# Changing a minibinder against L-threonylcarbamoyladenylate synthase

The surface covered by this minibinder lay across the strands and loops of a bacterial L-threonylcarbamoyladenylate synthase. It mixed nonpolar valines and leucines with serines, threonines and charged residues, many of them lysines and arginines.

Target sequence: MSETRRIDAADPANPYFRASIREAAARIRSGGVVVFPTRCLYGLGADARDPAAVGRVFDIKLRPKDKPILVLVHRMSDVERFAERVPAYARRIMTRIWPGGVTLVFEASAGVCPLLTAGSGKIGIRLCAHPAAKALLEATGGPITGTSANISEAPACDDISRLDPRIAAAVDLILDAGPLAGGIGSTVVDVTGDHPRILRDGAIPATRILEIAQDRAQMG

Starting binder, 66 residues: MKKKEHEEFKSRKDMDRFLELVKENLSPEEAAKYLAFHDDIEGSFIVQGNEYFEELYQLFEKKYGQ

Modelled complex:
């Protein structure tokens, strides 16, 4: 059984919270896999730039290699490391909406781990809003994988007491923030073309995204 | 006329059913161009494809539609 750190995401200034985040980040930087909280579900975090660590995530989940994994970032500059092109309209969406609320699908740059794209040439990216996930990303100093902490096709995990024992045995550390609150998922927008394409109408209304992309919400 | 090239599926099961049709009807090279945006953290089951998407989606609807 891997070690578990019980944290209070509502108190990120707490020394134990900060120490637990630093330990989790150190494990990720060393090629480890960490269970961490997000708004809706517990995720499996590995260094998105480390192909071996990404491969461990697939192995732990028994995930088919044709299912891509999105990446989570804590700063907009990390997007340019993974995206071949960031159109001006996409940058406006990023600046005005993030953190949270929208996930953008970019053309993947040549250096992106192929397991993340599953051969599609595209990569989904979200700037994280959850306090613990944000702290983890900041301490790690780079993007991490954004996939749920469950065996593929099995129920997702929103409470560590129900975490699959196979996952618990395989990961390097578990950050336990208690039961997770849930909520409406992000709006998904493909920004690989000249105009935004709304793939999912979620937390941010599609009309709001389109207005921002056209720069109609700004004083002219 | 623009053809349908993506869809959000009601469930993981429906997304997987559609992806099976993609694999059954397209070459491996062409099928690999289909993005299964699987945001399991936020429950999004989206497939984005190409010009063949609409025909395959009509087949999916015919086979599994309510």
């Amino acid at each position: 059984m891997s070690e578990t750190r019980r944290i209070d995401a509502a108190d990120p200034a707490n020394p134990y919270f900060r120490a637990s985040i630093r330990e989790a980040a150190a494990r990720i930087r060393s090629g480890g896999v960490v269970v961490f909280p997000t708004r809706c579900l517990y995720g499996l975090g590995a260094d998105a730039r480390d192909p071996a660590a990404v491969g461990r995530v697939f192995d732990i989940k028994l995930r088919p290699k044709d299912k891509p994994i999105l990446v989570l970032v804590h700063r907009m500059s990390d997007v340019e490391r993974f995206a071949e092109r960031v159109p001006a309209y996409a940058r406006r969406i990023m600046t005005r909406i993030w953190p949270g609320g929208v996930t953008l699908v970019f053309e993947a740059s040549a250096g992106v781990c192929p397991l993340l794209t599953a051969g599609s040439g595209k990569i989904g990216i979200r700037l994280c809003a959850h306090p613990a996930a944000k702290a983890l990303l900041e301490a790690t100093g780079g993007p991490i994988t954004g996939t749920s902490a469950n065996i593929s096709e099995a129920p997702a995990c929103d409470d560590i007491s129900r975490l699959d024992p196979r996952i618990a045995a395989a990961v390097d550390l578990i950050l336990d923030a208690g039961p997770l609150a849930g909520g409406i998922g992000s709006t998904v927008v493909d920004v690989t073309g000249d105009h935004p394409r709304i793939l999912r109408d979620g937390a941010i209304p599609a009309t709001r995204i389109l207005e921002i992309a056209q720069d109609r919400a700004q004083m002219g | 006329m623009k053809k349908k090239e993506h869809e959000e599926f009601k469930s993981r099961k429906d997304m997987d059913r559609f992806l099976e049709l993609v694999k059954e009807n397209l070459s491996p090279e062409e099928a690999a161009k289909y993005l299964a945006f699987h945001d399991d953290i936020e429950g999004s089951f989206i497939v984005q494809g190409n010009e063949y998407f609409e025909e395959l989606y009509q087949l999916f609807e015919k086979k599994y539609g309510q």

All structures and outcomes here were computed, and none was checked by experiment. Each variant made one change to the template, meaning the best binder so far, and a change was carried forward only if it improved the prediction. The starting binder could not be placed reliably on the target, so its contacts were unknown.

## Tyrosine in place of Asp39

Asp39, on the binder's second strand and with no known partner, gave way to a large aromatic residue. The variant underperformed the template in silico. Its position on the target was also uncertain, so no contact explained the result.

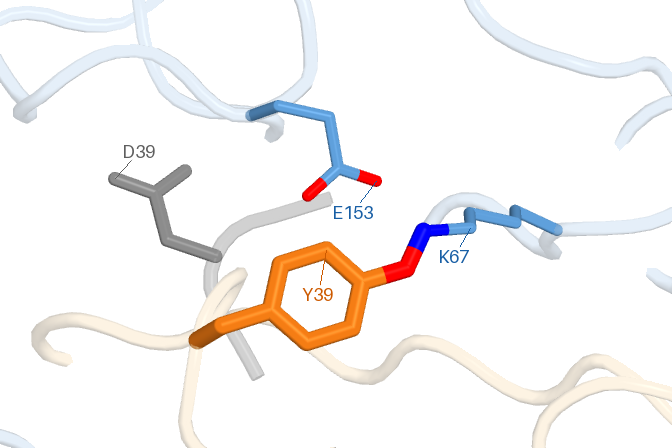
Tyrosine (orange) in place of Asp39 (gray), with target Lys67 and Glu153 (blue) and the old binder overlaid on the new pose. Only one of the repeated predictions is pictured each time, with dashes for its possible hydrogen bonds; some don't hold up in repeat predictions, and the text doesn't count them.

## Phenylalanine in place of Arg12

In the binder's first helix, Arg12 had no assignable contacts. Exchanging its positive charge for a nonpolar ring was expected to reduce affinity. The modelled complex remained too doubtful to suggest why.

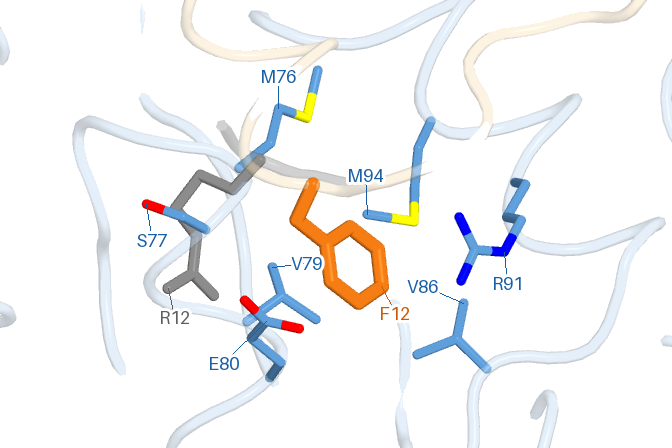
Phenylalanine in place of Arg12, with target Met76, Val79, Val86 and Met94 and the old binder overlaid on the new pose.

## Asparagine in place of Asp39

Asparagine kept the approximate shape of the binder's Asp39, whose partners were unknown, while removing its charge. This variant came out behind in the prediction. No dependable arrangement emerged, though the similar result with tyrosine hinted that the acid was useful on this strand.

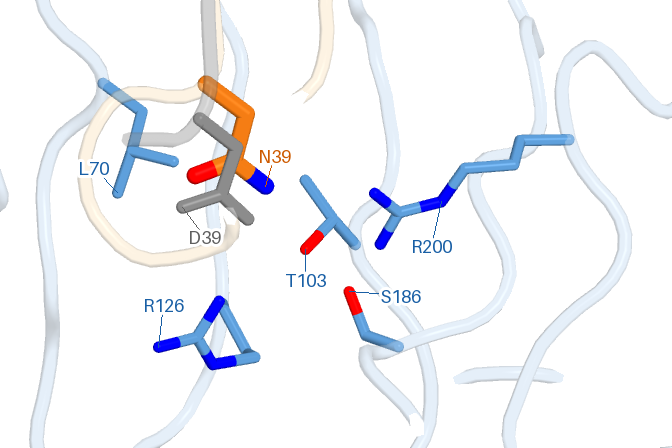
Asparagine in place of Asp39, shown with target Leu70, Thr103, Arg126, Ser186 and Arg200.

## Glutamate in place of Asp40

Asp40 sat in a binder loop, its contacts undefined. Glutamate preserved the charge and lengthened the side chain by one carbon. The change was predicted to be damaging. Placement stayed uncertain, but negative charge alone seemed insufficient here.

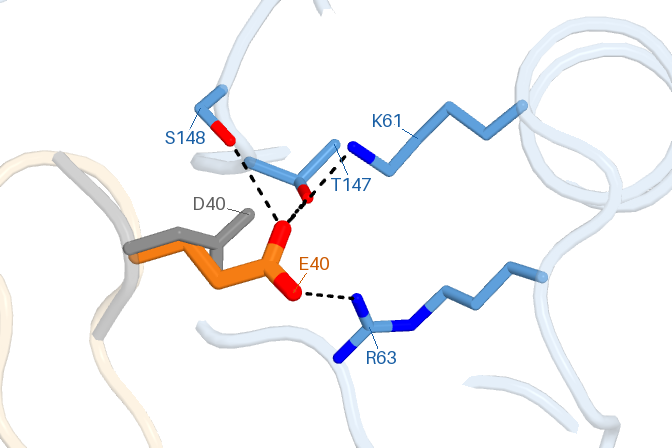
Glutamate in place of Asp40, shown with target Lys61, Arg63, Thr147 and Ser148.

## Aspartate in place of Phe37

A short acid replaced the ring of Phe37, a residue of the binder's second strand with no established partners. Predicted affinity fell. Lost nonpolar surface or aspartate's low preference for strands might have contributed, but there was no trustworthy complex to inspect.

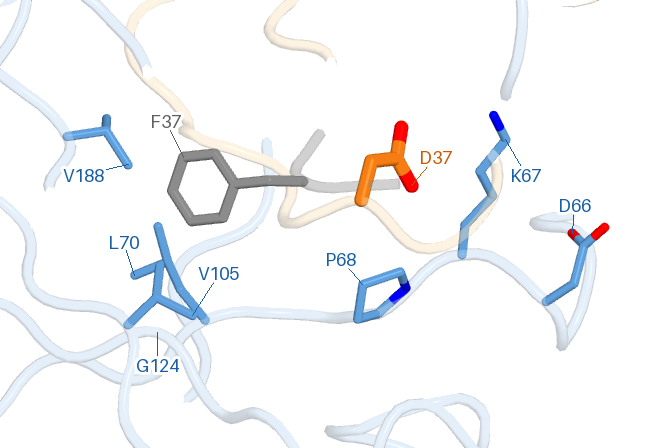
Aspartate in place of Phe37, shown with target Pro68, Leu70, Val105 and Val188.

## Methionine in place of Glu42

The binder's loop residue Glu42, also without defined contacts, became a flexible, uncharged methionine. In silico, this variant underperformed the template. The acid may have mattered, although the binder's unsettled position left that open.

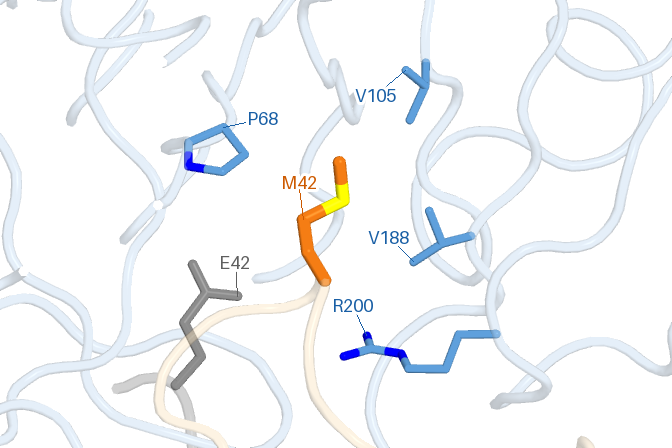
Methionine in place of Glu42, with target Pro68, Val105, Val188 and Arg200 and the old binder overlaid on the new pose.

## Tyrosine in place of His6

On the binder's first strand, His6 had unknown partners, and tyrosine supplied a larger ring bearing a hydroxyl. The prediction put the variant behind. It was not docked convincingly, and the cause remained unclear.

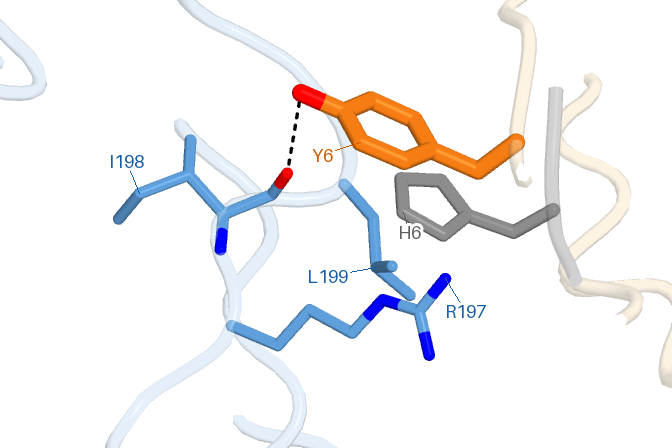
Tyrosine in place of His6, shown with target Arg197, Ile198 and Leu199.

## Glutamine in place of Phe37

Glutamine put a neutral, polar side chain at the binder's strand position 37, where the ring's contacts were unresolved. This change was expected to reduce affinity. Again no reliable complex formed in the model, but the losses with both an acid and an amide suggested a preference for nonpolar bulk.

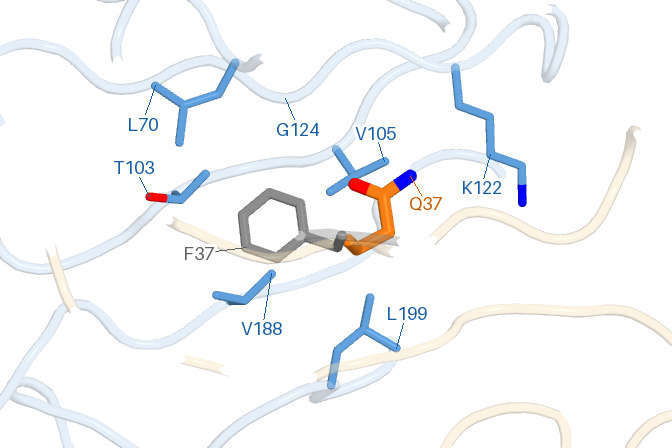
Glutamine in place of Phe37, shown with target Leu70, Thr103, Val105 and Val188.

## Serine in place of Asp40

Serine offered a small hydroxyl where the binder's loop had carried Asp40, still without known partners. The variant came out behind in the prediction. Its contacts could not be trusted, but together with glutamate it implied that both aspartate's length and its charge counted.

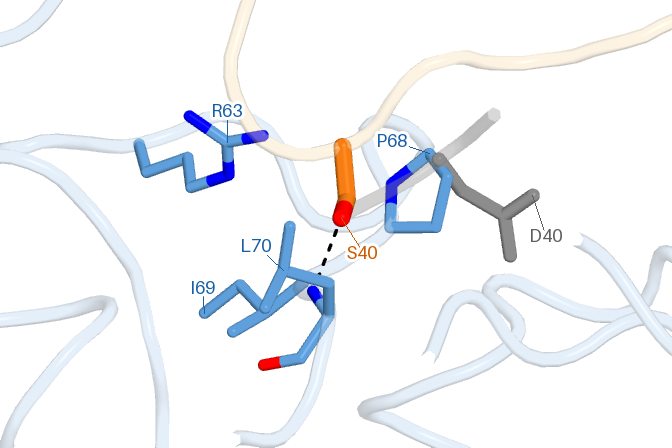
Serine in place of Asp40, with target Arg63, Pro68, Ile69 and Leu70 and the old binder overlaid on the new pose.

## Phenylalanine in place of Leu35

Leu35, on the binder's second strand and with no assignable contacts, became a larger, aromatic residue. The variant far outperformed the starting binder in silico and became the template.

The binder now had a well-defined position, with Phe35 resting against target Val105, Ser120 and Lys122. A broad ring probably covered the valine and the hydrocarbon part of the lysine better than leucine could, helping to settle the whole interface.

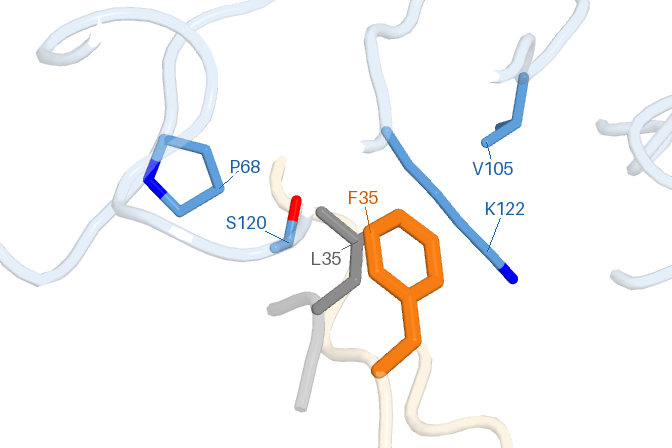
Phenylalanine in place of Leu35, shown with target Pro68, Val105, Ser120 and Lys122.

## Arginine in place of Glu42

In the new template, binder Glu42 formed salt bridges with target Arg39 and Arg126. It also lay against target Arg126, Gly185 and Ser186, hydrogen bonding to that serine's backbone and side chain. Reversing its charge with arginine was predicted to be severely damaging.

The binder lost its defined position, plausibly because the target's arginines repelled the new one. The earlier methionine result also fitted a need for an acid in this loop position.

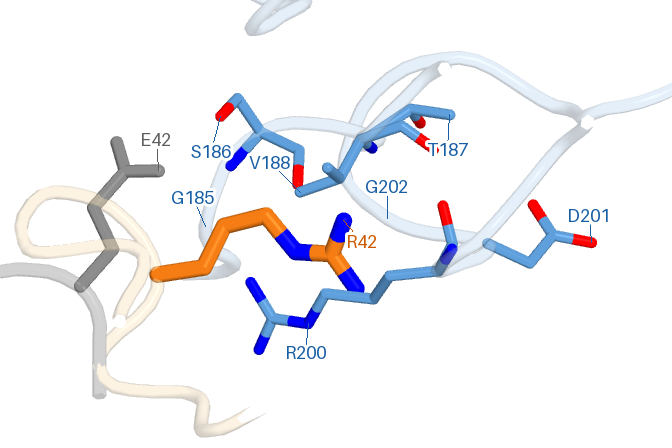
Arginine in place of Glu42, with target Gly185, Ser186, Arg200 and Asp201 and the variant overlaid on the earlier design's pose.

## Lysine in place of Gln48

Gln48, on the binder's third strand, hydrogen bonded to target Lys122 and touched target Leu199. With lysine there, the design underperformed in silico.

Both contacts disappeared, and the new positive charge lay near target Arg197. Elsewhere, target Arg200 gained contact with binder Ile46 and lost it with binder Ser44. Trading a hydrogen bond for repulsion was the likely cost, since lysine cannot accept such a bond as an amide can.

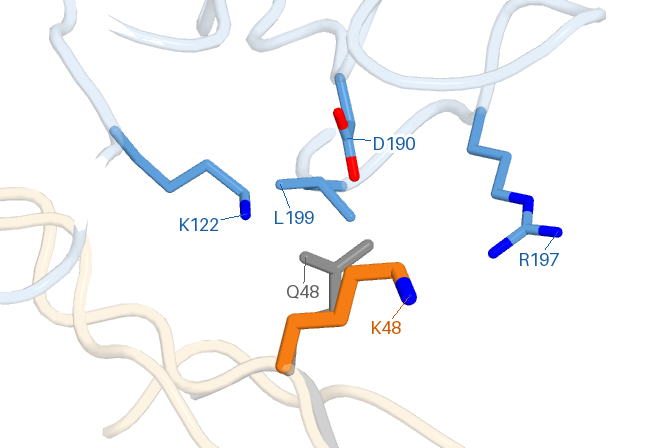
Lysine in place of Gln48, shown with target Lys122, Asp190, Arg197 and Leu199.

## Glutamate in place of Ile41

The binder's loop residue Ile41 nestled against target Thr38, Gly146, Thr147 and Ser148. Glutamate at this position was expected to reduce affinity sharply.

The complex could no longer be modelled with confidence. Although the neighbouring binder acids paired with positive residues, isoleucine touched only uncharged ones. A carboxylate there probably had to shed water without a compensating salt bridge.

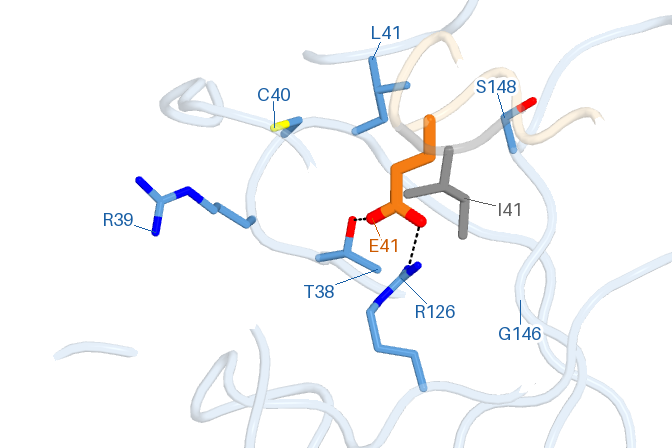
Glutamate in place of Ile41, shown with target Thr38, Arg39, Arg126, Gly146 and Ser148.

## Asparagine in place of Asp40

Binder Asp40 made salt bridges with target Lys61 and Arg63. It also sat against target Thr147 and Ser148, hydrogen bonding to both and to the serine's backbone. The asparagine variant came out far behind in the prediction.

No reliable placement survived. Asparagine has nearly the same size and can still form hydrogen bonds, so the missing charge was the likeliest cause. Serine had lacked that charge too, while glutamate presumably held it too far out.

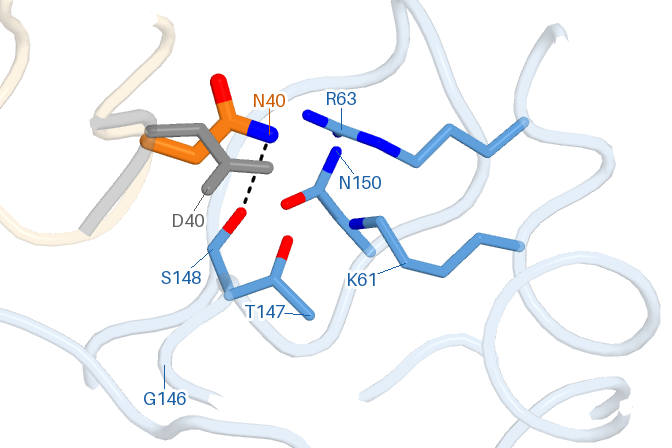
Asparagine in place of Asp40, shown with target Lys61, Arg63, Thr147 and Ser148.

## Glutamate in place of Arg12

Arg12, in the binder's first helix, hydrogen bonded to target Ser152 and lay near the like charge of target Arg63. Switching to glutamate was predicted to be advantageous, and the change joined Phe35 in the template.

Glu12 leaned on target Lys67 and formed a salt bridge with it, while binder Phe37 gained contact with target Leu70. Replacing repulsion with attraction apparently outweighed the lost hydrogen bond. Phenylalanine had also removed the positive charge without benefit, which pointed to the acid itself, although that comparison used an earlier template.

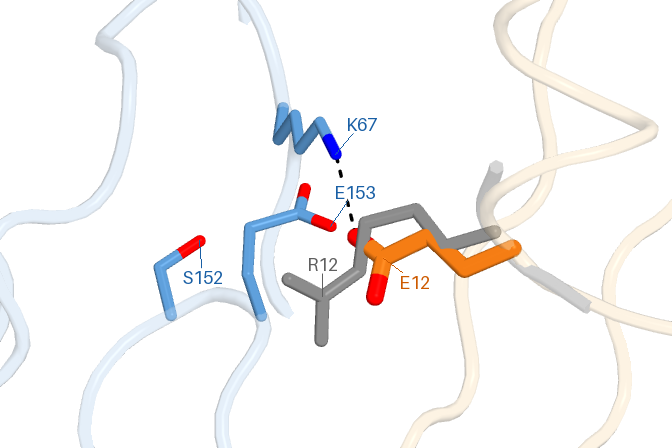
Glutamate in place of Arg12, shown with target Lys67, Ser152 and Glu153.

## Aspartate in place of Asn50

Asn50 occupied a binder loop and made no lasting contact with the target. Converting its amide to an acid was predicted to be tolerated, leaving the design about level, so the template kept asparagine. Aspartate found no consistent partner either, suggesting that extra negative charge offered little without a positive group in reach.

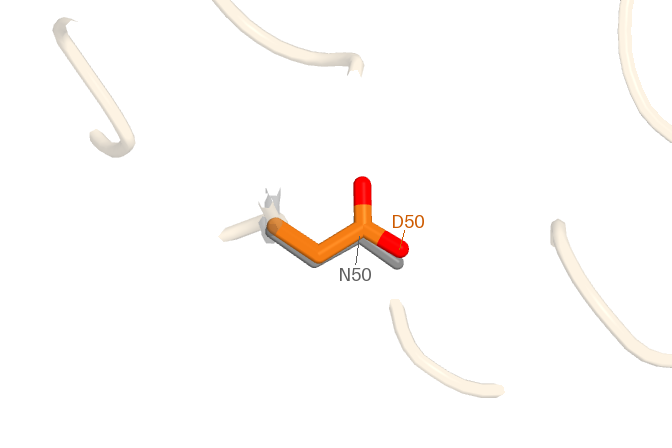
Aspartate in place of Asn50, with no target residue near enough to be drawn.

## Isoleucine in place of Ser44

Ser44, on the binder's third strand, touched target Arg200. Isoleucine there was expected to enhance affinity, and the change was kept.

Ile44 retained the contact with target Arg200 and also reached target Gly185. Nearby, binder Ile41 gained contact with target Gly43 and lost it with target Ser148. The larger side chain probably covered more of the target's surface, and its beta branching may also have steadied the strand.

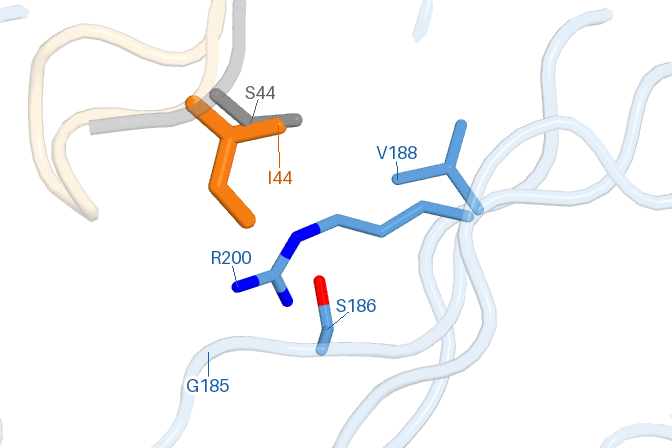
Isoleucine in place of Ser44, shown with target Gly185, Ser186, Val188 and Arg200.

## The resulting binder

The best design carried phenylalanine in place of Leu35, glutamate in place of Arg12 and isoleucine in place of Ser44. It came out far ahead of the starting binder in the prediction, with a confidently modelled interface.

Final sequence: MKKKEHEEFKSEKDMDRFLELVKENLSPEEAAKYFAFHDDIEGIFIVQGNEYFEELYQLFEKKYGQ

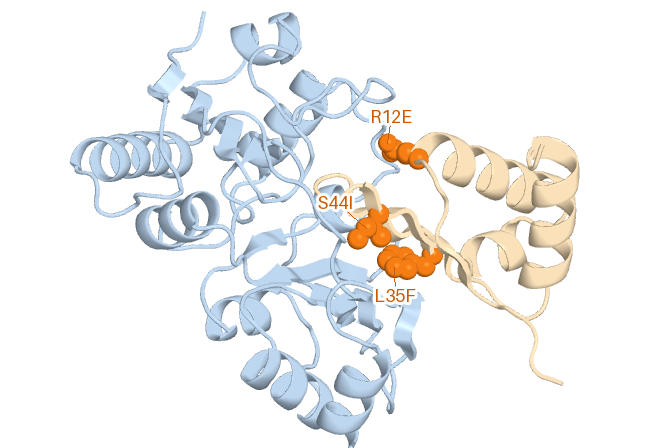
The whole final complex, with the target pale blue, the binder pale orange and the side chains that differ from the start as orange spheres.

## What the predictions favored against this target

The predictions favored a binder loop with a nonpolar residue between two acids. Position 40 called for aspartate, facing target Lys61 and Arg63. Isoleucine suited position 41, against target Thr38, Gly43, Gly146 and Thr147, and glutamate suited position 42, facing target Arg39 and Arg126. In the helix, an acid at binder position 12 was preferred, pairing with target Lys67.

Other binder acids extended this pattern. Asp39 paired with target Arg126, consistent with the predicted losses on replacing it. Binder Glu5, Glu8 and Asp16 paired with target Arg197, Arg200 and Lys67 respectively, although none was varied and Asp16 also lay near the like charge of target Glu153.

Along the binder's strands, the predictions favored nonpolar bulk: Phe35 over target Val105, Ser120 and Lys122, Phe37 over target Leu70, Thr103, Val105 and Val188, and Ile44 against target Gly185 and Arg200. Binder Ile46, never varied, covered target Val188, Leu199 and Arg200. Polar residues completed the interface, with binder Gln48 hydrogen bonding to target Lys122 and Asp190, and binder His6 to the backbone of target Ile198.

The binder changes to avoid, as modelled, were positive charge at 12, 42 or 48, loss of the acid at 39, 40 or 42, a longer acid at 40, an acid at 41, polar residues at 37 and tyrosine at 6. On this largely positive surface, negative charge appeared to help only where it met a specific partner.